# Antibody Fv variants against a cyanobacterial peptidoglycan-binding protein

A helical glutamate marked the site, meeting a tyrosine from the antibody's heavy chain and an arginine from its light chain. It belonged to a peptidoglycan-binding protein from Cyanophyceae, possibly represented here by a single domain. Nothing was tested at the bench, and all structures and binding effects were computed.

Target: MSQQHPSILSRGAQGPEVERLQGELTHLGYDLGSAGVDGIFGEYTEKAVIAFQKDNNITVDGIVGPETGKTLGARLAA

Starting Fv: VH: EVQLQESGPGLVKPGGSLSLSCAASGFTVSNKQMSWVRQTPERGLEWVAYIYPKSNNSYAPSTVKGRFTVSRDNAKNTLYLQMNSLTSEDTAVYYCAAYFRRKRKRTYYWGQGTLVTVSS VL: DIQMTQSPASLSASVGDRVTITCRASENILILLAWYQQKPGKSPKLLVYNANKLAEGVPSRFSGSGSGTDFSLTISSLQPEDFATYYCQHTYSESRTFGSGTKLEIK

Structure prediction before any mutation:
């Protein structure tokens, strides 16, 4: 079940990996605002990543790197 | 008003290459996620290529990856699908589609489709 | 690749009926599931995205539900214009795979 993001994702990123991240955040109850799941890492996706990082006591930088990716995988597996 | 119109040669021999075009009006092609979707009666719908706003990176499923590439010509407001190494399995109606986010809702606008036949 | 299994392949129903069609993914796709409607000779139309969000201009008699691997589309009171083929599609991976379709016919 745990699936890590193979690349670092941050504000300005686009693609299927961003769509998957947005789906993961939505599934876990984070708000993506009016943008929703669109495959574009914008302001609302960054805020959701920040909120996720805070809730899980990991580095809060709004960037999905190895730490945040692993933590997302762990939360989705629970 | 949004309009999409596909065009292309329509017939190609196996092993050949073909480029489809999709002329757009009522919006700027580079500002939208643009896609190509194909359909046959036997296999139904298949998403075969797409590209995100203001990006040159093309995405495709494994069945056509490396063979199909989507691109844009912003000056002509036109989307292209380059198809290489074609086989009879690529015979289908090809639709161009544009992804729109309006207010709090989503939709796609579609062309009417163009038939590509891969046959000797 | 993620496979999408739709059932039934075809269904007969009458105007006014409540209809539910299903879609199963071969692995967990969270809520990244869309539904499309297609009438003969016409382009597809997005009905539902992210499992349960109605697309622009879609009547409220349509609803989507599910998460994980099991999803459904419900039409609460069929209208004459709803007789069409319905496709599910995941957007969880680069492939964006469709199901094989469910043809809804008038009884």
């Amino acid at each position: 079940m745990s699936q890590q993001h193979p690349s670092i994702l941050s504000r300005g990123a686009q693609g299927p990996e961003v769509e998957r991240l947005q789906g993961e955040l939505t599934h876990l109850g984070y708000d993506l605002g009016s943008a929703g799941v669109d495959g574009i890492f914008g302001e609302y996706t960054e805020k959701a990543v920040i909120a996720f990082q805070k809730d899980n006591n990991i580095t809060v930088d709004g960037i999905v790197g190895p730490e945040t990716g692993k933590t997302l995988g762990a939360r989705l597996a629970a | 008003e949004v309009q999409l119109q596909e065009s292309g040669p329509g017939l190609v021999k196996p092993g050949g290459s073909l480029s489809l075009s999709c002329a757009a009006s009522g919006f700027t092609v580079s500002n939208k996620q643009m896609s190509w979707v194909r359909q046959t009666p036997e296999r139904g719908l298949e998403w075969v290529a797409y590209i995100y706003p203001k990006s040159n990176n093309s995405y495709a499923p494994s069945t056509v990856k490396g063979r199909f590439t989507v691109s844009r010509d912003n000056a002509k407001n036109t989307l292209y699908l380059q198809m290489n190494s074609l086989t009879s399995e690529d015979t289908a109606v090809y639709y161009c589609a544009a992804y729109f986010r309006r207010k709090r809702k989503r939709t796609y606008y579609w062309g009417q489709g163009t038939l590509v036949t891969v046959s000797s | 690749d993620i496979q999408m299994t739709q059932s039934p392949a075809s269904l007969s129903a009458s105007v006014g009926d409540r209809v539910t069609i299903t879609c199963r993914a071969s692995e967990n796709i969270l809520i990244l599931l869309a539904w499309y409607q297609q009438k003969p000779g016409k382009s597809p139309k997005l009905l539902v995205y992210n499992a349960n969000k109605l697309a622009e201009g879609v009547p409220s008699r349509f609803s989507g539900s599910g998460s994980g691997t099991d999803f459904s589309l419900t039409i609460s009171s069929l209208q004459p214009e709803d007789f069409a083929t319905y496709y599910c599609q995941h957007t969880y991976s680069e492939s964006r795979t469709f199901g094989s379709g469910t043809k809804l016919e008038i009884k």

H: and L: mark heavy- and light-chain residues, numbered sequentially along each chain rather than by an antibody scheme. Unprefixed residues belong to the target.

That glutamate was Glu19. At the start, CDR-H2 covered Gln14 to Pro16, CDR-H3 reached the loop from Ser34 to Asp38, and CDR-L1 lay along the helix from Gly23 to His27. Each variant was built on the best design so far, called the parent, and compared with it.

## H:P53T/H:Y59M/L:I31T

H:Pro53 lay against Ile40 and made a backbone hydrogen bond to Gln14. H:Tyr59 rested on Pro16, and L:Ile31 on Thr26. The variant was likely a large setback. It could not be placed reliably, so its contacts were unknown. Losing proline's rigidity and some nonpolar surface may both have mattered.

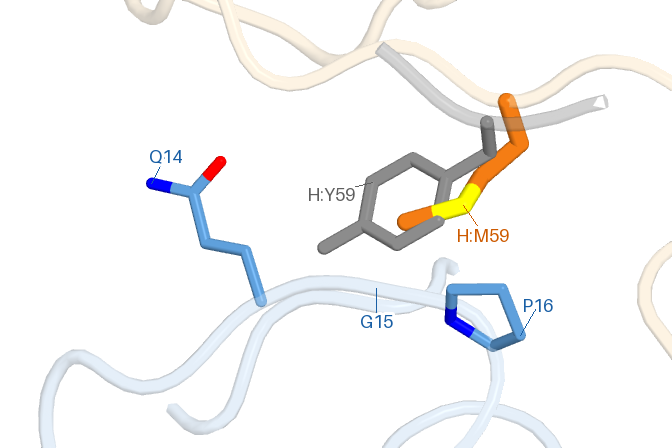
H:Y59M near Gln14, Gly15 and Pro16, with the old side chain gray, the new one orange and target residues blue. The close-ups each come from a single predicted structure, whose polar contacts are dashed; some don't hold up in repeat predictions, and the text doesn't count them.

## H:Y52L/H:S55I/H:R101L

H:Tyr52 covered Gln14, Gly15, Pro16 and Gly39 and hydrogen-bonded to Glu19. H:Ser55 grazed Gln14, while H:Arg101 touched Ala35 and paired with Asp38. Predicted engagement faded, and no dependable pose emerged. The aliphatic replacements could supply neither the hydrogen bond nor the salt bridge, a plausible cause.

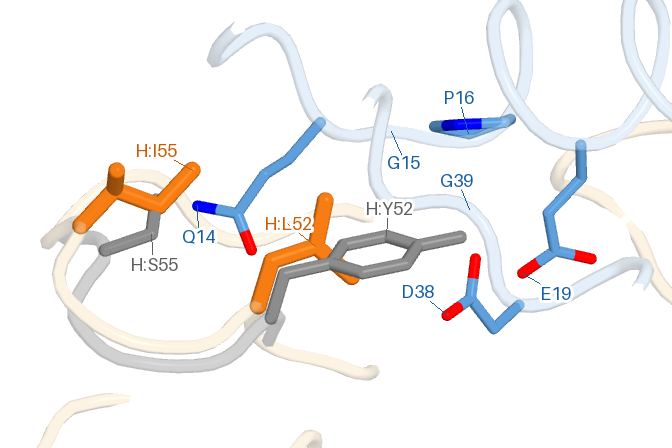
H:Y52L and H:S55I, superposed on the parent's pose, near Gln14, Pro16 and Glu19.

## H:Y52D/L:L30F/L:Y92M

Besides H:Tyr52, this variant changed L:Leu30, which lay against Glu24 and His27, and L:Tyr92, which touched Arg20 and hydrogen-bonded to Gln3. In silico, affinity fell, and the binding mode was uncertain. Aspartate may have been repelled by Glu19, though the light-chain changes could also have contributed.

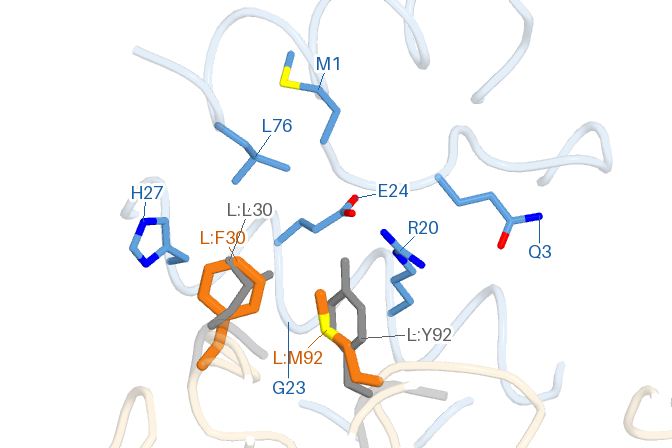
L:L30F and L:Y92M near Gln3, Arg20, Glu24 and His27.

## H:Y52S/L:L32H

Serine replaced the H:Tyr52 ring beside Glu19, and histidine replaced L:Leu32, which touched Gly23 and Val37. The pair was likely a major setback and gave no trustworthy complex. Serine kept a hydroxyl but presumably lacked the reach, while histidine brought polarity to a nonpolar contact.

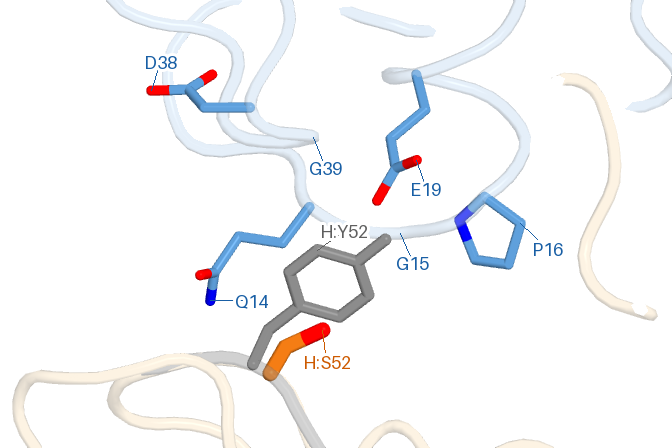
H:Y52S, superposed on the parent's pose, near Gln14, Pro16, Glu19 and Gly39.

## H:K54N/L:L30I

H:Lys54 had no stable target contact, and L:Leu30 leaned on Glu24 and His27. Modelled engagement intensified greatly, and this variant became the parent. L:Ile30 kept those neighbours and added Gly23, while L:Ile31 gained His27. H:Asn54 made no lasting contact. The branched isoleucine may have fitted the helix better, but neither change was tested alone.

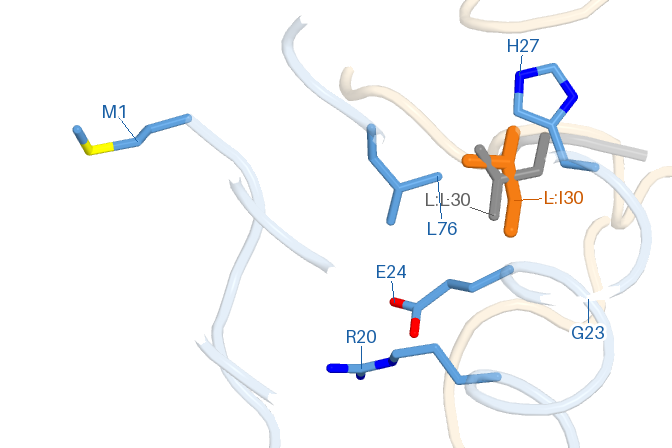
L:L30I near Gly23, Glu24 and His27.

## H:Y52E/L:R96V

Both original residues held Glu19, H:Tyr52 by a hydrogen bond and L:Arg96 by a salt bridge. Computed affinity dropped sharply, with no reliable pose. Removing a positive partner while adding a carboxylate probably left Glu19 in unfavorable surroundings.

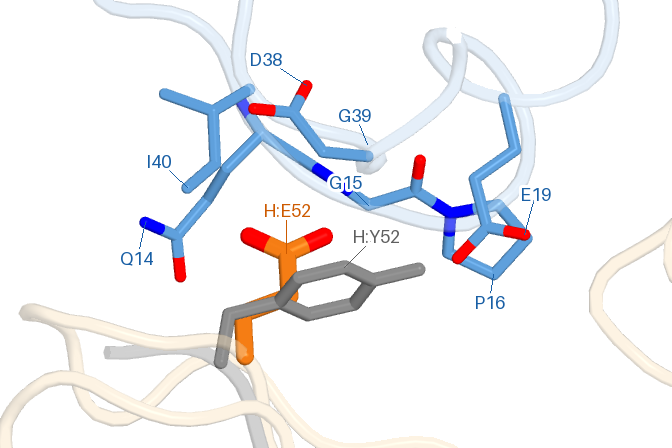
H:Y52E, superposed on the parent's pose, near Gln14, Glu19 and Gly39.

## H:Y52W/L:T91S

H:Tyr52 bonded to Glu19, which L:Thr91 only brushed. The variant was likely a large setback, and its placement was unresolved. Tryptophan preserved aromatic character, but its bulkier ring and differently placed donor may not have suited the surface around Gly15 and Gly39.

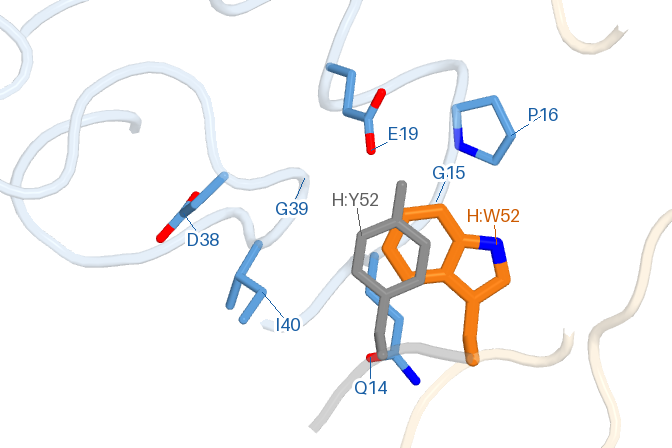
H:Y52W near Gly15, Glu19 and Gly39.

## H:N31D/H:Y99R/L:S93G

H:Asn31 had no persistent contact, H:Tyr99 skimmed Val37, and L:Ser93 skimmed Pro16 and Arg20. Predicted engagement strengthened, and all three changes were carried forward.

H:Arg99 formed a salt bridge with Glu19 and a hydrogen bond to the Asp38 backbone. H:Asp31 stayed clear of the target, and L:Gly93 just reached Pro16. Elsewhere, H:Arg101 gained a bond to Ser34 and L:Ile31 reached Gly23, while H:Tyr50, H:Tyr52 and H:Pro53 lost some packing. A cation linking the acidic helix residue to the loop was the most plausible benefit, though it was not isolated.

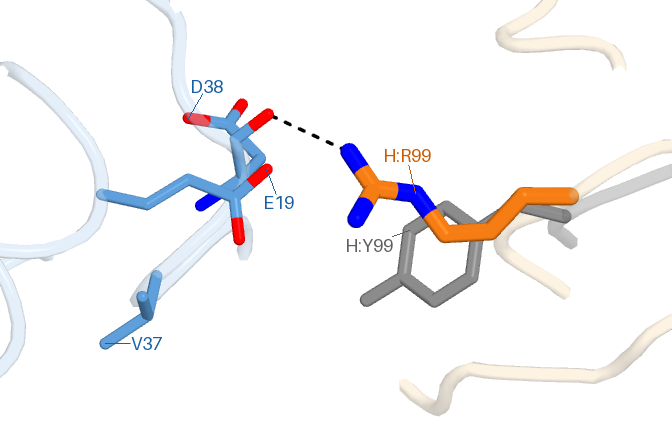
H:Y99R near Glu19, Val37 and Asp38.

## H:Y59R/L:I30T/L:I31L

H:Tyr59 rested on Pro16. L:Ile30 touched Glu24 and His27, and L:Ile31 spanned Gly23, Thr26 and His27. In silico, affinity was essentially unchanged, and the parent was retained. H:Arg59 still met Pro16, and L:Thr30 covered Gly23, Glu24 and His27, but L:Leu31 kept only Thr26. Gains elsewhere, including a bond from H:Asn57 to the Gln14 backbone, may have offset contacts lost at Ser34.

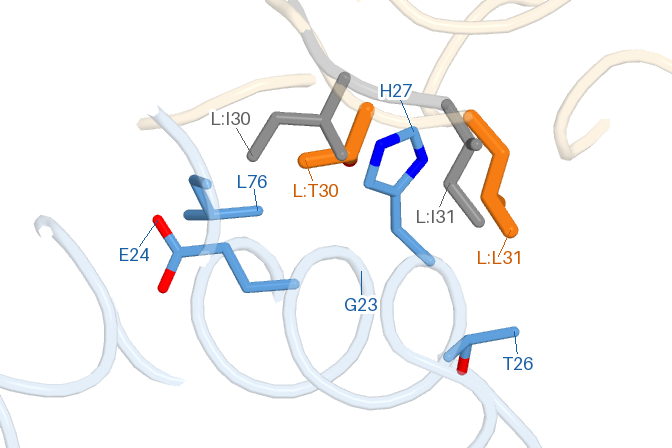
L:I30T and L:I31L near Gly23, Glu24, Thr26 and His27.

## H:R99K/L:R96Y

Both arginines formed salt bridges with Glu19, and H:Arg99 also bonded to the Asp38 backbone. Replacing them was likely a severe setback. H:Lys99 merely grazed Asp38, while L:Tyr96 gave Glu19 a neutral hydrogen bond. Charge alone seemed insufficient at H:99, perhaps because lysine lacks arginine's reach and broad array of donors.

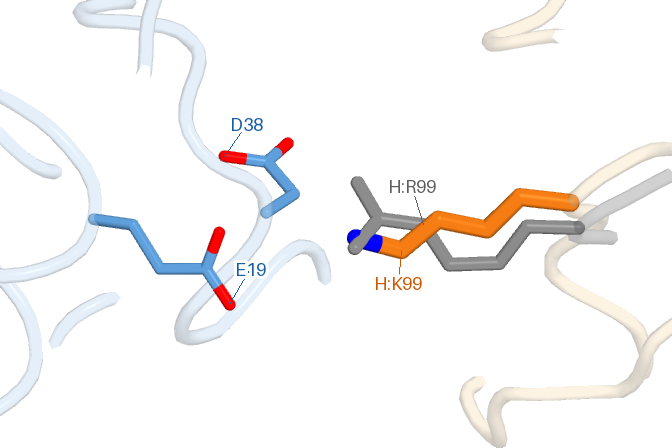
H:R99K near Glu19 and Asp38.

## H:R101W/H:R104H

H:Arg101 lay over Ser34 and Ala35, hydrogen-bonding to the serine, which H:Arg104 also touched. Modelled engagement weakened. H:Trp101 kept only Ala35, and H:His104 stayed against Ser34. Although H:Gln33 gained a bond to Glu19, the rings may have suited this polar, acidic loop less well than flexible cations.

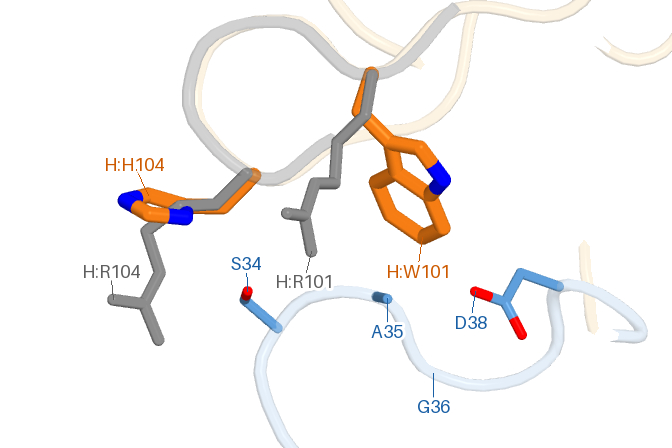
H:R101W and H:R104H near Ser34, Ala35 and Asp38.

## H:Y50W/H:R101E

H:Tyr50 lightly touched Pro16, and H:Arg101 held Ser34 and Ala35. Computed affinity stayed about level, so the parent remained. H:Trp50 and H:Glu101 made only glancing contacts. H:Arg99 lost its bonds to Glu19 and Asp38, and H:Pro53 its bond to Gln14, while CDR-H2 gained packing against Gly15, Glu19 and Ile40. The contacts did not readily explain why this cost so little.

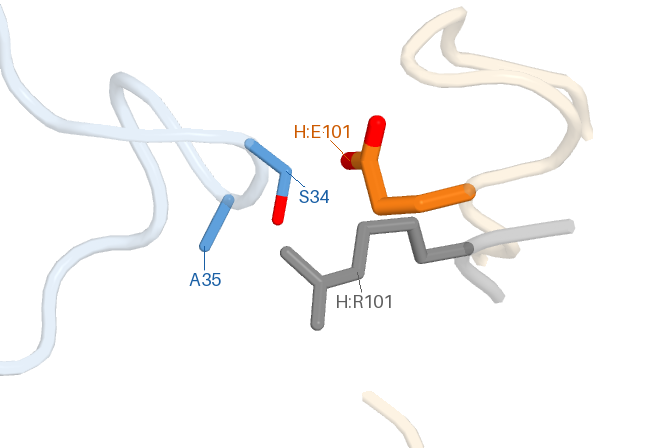
H:R101E near Ser34 and Ala35.

## L:L32D/L:Y92Q/L:G93S

L:Leu32 sat against Gly23, L:Tyr92 lay along Arg20 and hydrogen-bonded to it, and L:Gly93 brushed Pro16. The combination was likely a large setback. L:Asp32 only skimmed Arg20 and Gly23, L:Gln92 touched Arg20 without the bond, and L:Ser93 had no stable contact. A carboxylate close to Glu19, in place of nonpolar cover, was one probable cost.

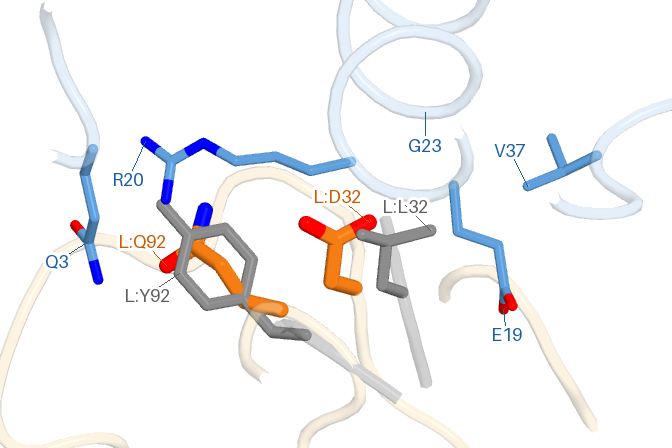
L:L32D and L:Y92Q near Glu19, Arg20 and Gly23.

## H:K103G/L:T91S

H:Lys103 made no lasting contact, and L:Thr91 grazed Glu19. Predicted engagement grew, and this variant became the parent. H:Gly103 brushed Ser34, while L:Ser91 had no steady partner.

The gains lay elsewhere: H:Arg104 paired with Asp31, H:Gln33 hydrogen-bonded to Glu19, and H:Tyr52 closed against Glu19. Glycine may have let CDR-H3 settle differently, or serine may have made room near Glu19. The result also suggested that tryptophan was the liability in H:Y52W/L:T91S, although the parents differed.

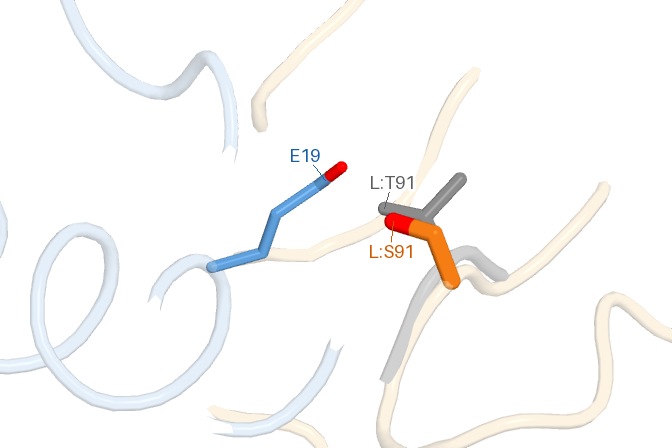
L:T91S near Glu19.

## H:R99H/L:I31L/L:L32V

H:Arg99 linked Glu19 to the Asp38 backbone, and L:Ile31 covered Gly23, Thr26 and His27. L:Leu32 lightly touched Glu19, Arg20, Gly23 and Val37. In silico, affinity fell steeply, and no credible pose was found. L:I31L had appeared in a neutral variant, so suspicion fell on the shorter, mostly uncharged histidine and the smaller valine.

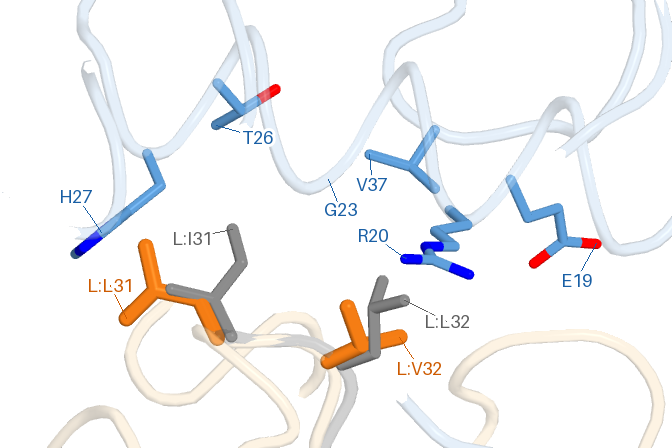
L:I31L and L:L32V, superposed on the parent's pose, near Gly23, Thr26, His27 and Val37.

## H:R106K/L:R96Y

H:Arg106 bonded to the Val37 backbone, and L:Arg96 paired with Glu19. The variant was likely a setback. H:Lys106 lost steady contact, and L:Tyr96 again hydrogen-bonded to Glu19. H:Arg99 and H:Gln33 also lost their bonds to that glutamate, suggesting that its partners depended on one another. New contacts at Ala35 and Asp38 apparently did not compensate.

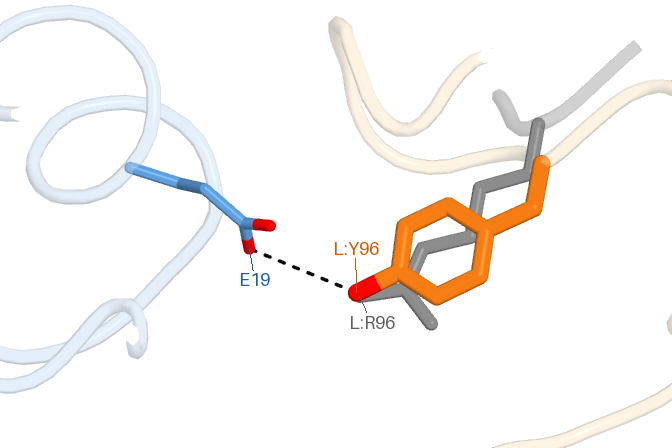
L:R96Y near Glu19.

## H:S55E/L:I30Q

H:Ser55 hydrogen-bonded to Gln14, and L:Ile30 touched Glu24, His27 and Leu76. Modelled engagement faded markedly. H:Glu55 kept the bond and added packing against Gln14, whereas L:Gln30 lost Leu76. The H:Gln33 bond to Glu19 and the H:Arg104 bridge to Asp31 disappeared. Added negative charge facing an acidic target may have hurt, but the local contacts hardly explained so large a decline.

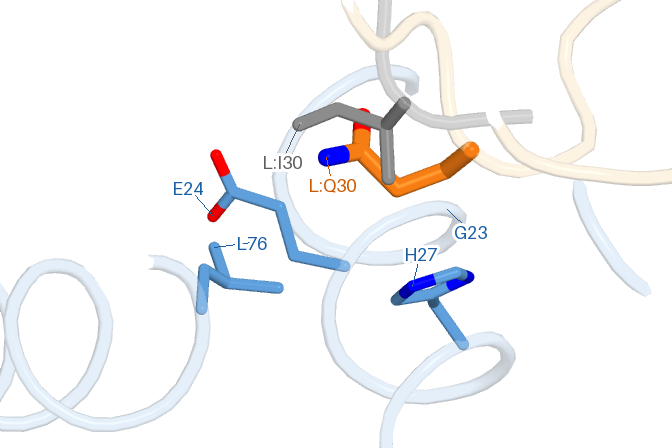
L:I30Q near Glu24, His27 and Leu76.

## H:S55K/H:Y59R/L:L32D

H:Ser55 bonded to Gln14, H:Tyr59 rested on Pro16, and L:Leu32 skimmed Glu19, Arg20, Gly23 and Val37. Computed affinity dropped sharply, and the pose was indeterminate. H:Y59R had been tolerated earlier, whereas L:L32D had accompanied another large decline. That made the aspartate the leading suspect, without clearing the lysine.

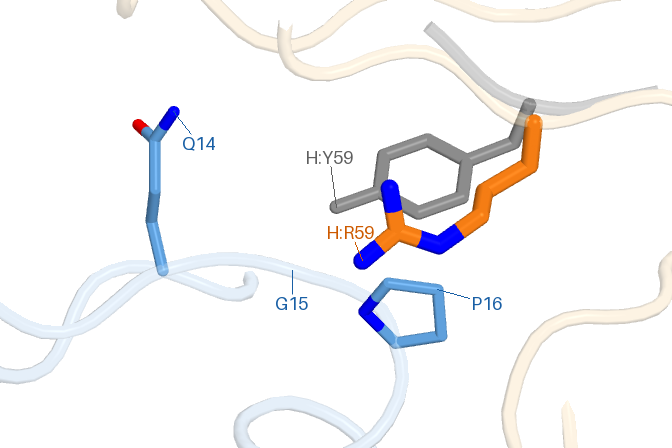
H:Y59R, superposed on the parent's pose, near Gln14, Gly15 and Pro16.

## The resulting design

The best design was the H:K103G/L:T91S variant, which also carried H:K54N/L:L30I and H:N31D/H:Y99R/L:S93G. It was predicted to bind far better than the starting Fv, with a confidently modelled interface.

Final Fv: VH: EVQLQESGPGLVKPGGSLSLSCAASGFTVSDKQMSWVRQTPERGLEWVAYIYPNSNNSYAPSTVKGRFTVSRDNAKNTLYLQMNSLTSEDTAVYYCAARFRRGRKRTYYWGQGTLVTVSS VL: DIQMTQSPASLSASVGDRVTITCRASENIIILLAWYQQKPGKSPKLLVYNANKLAEGVPSRFSGSGSGTDFSLTISSLQPEDFATYYCQHSYGESRTFGSGTKLEIK

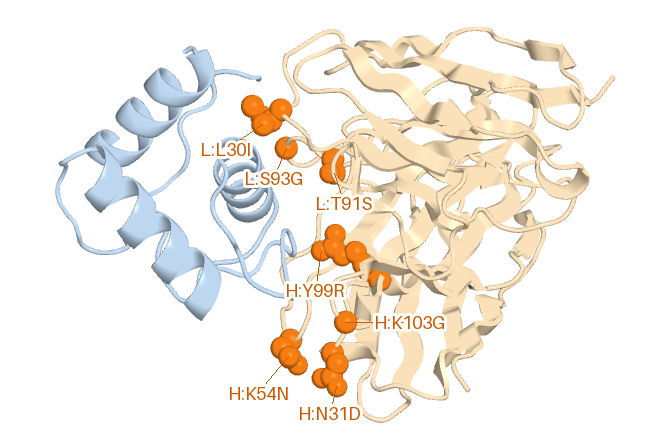
The whole final complex, with the target pale blue, the binder pale orange and side chains that differ from the start as orange spheres.

## What the predictions favored for this target

Every variant combined changes, so these preferences were inferred. Above all, the predictions favored surrounding Glu19 with donors: arginines at H:99 and L:96, glutamine at H:33 and tyrosine at H:52. That tyrosine also covered Gln14 to Pro16 and Gly39. Every variant replacing H:Tyr52, H:Arg99 or L:Arg96 fared worse, even with tryptophan for the tyrosine or lysine for H:Arg99.

The loop from Asp31 to Asp38 favored long cationic donors, with H:Arg104 pairing with Asp31 and H:Arg106 reaching the Val37 backbone. H:Arg101 appeared more negotiable, and glycine suited H:103.

Along the helix, the models favored branched side chains at L:30 and L:31, leucine at L:32, and tyrosine at L:92 against Arg20. Small residues suited L:91 and L:93. Near Gln14 and Pro16, serine served at H:55, while H:50 and H:59 accepted other large side chains.

The changes to avoid were acidic residues at H:52 or L:32, loss of the ring and hydroxyl at H:52, and shorter or neutral replacements for the arginines around Glu19.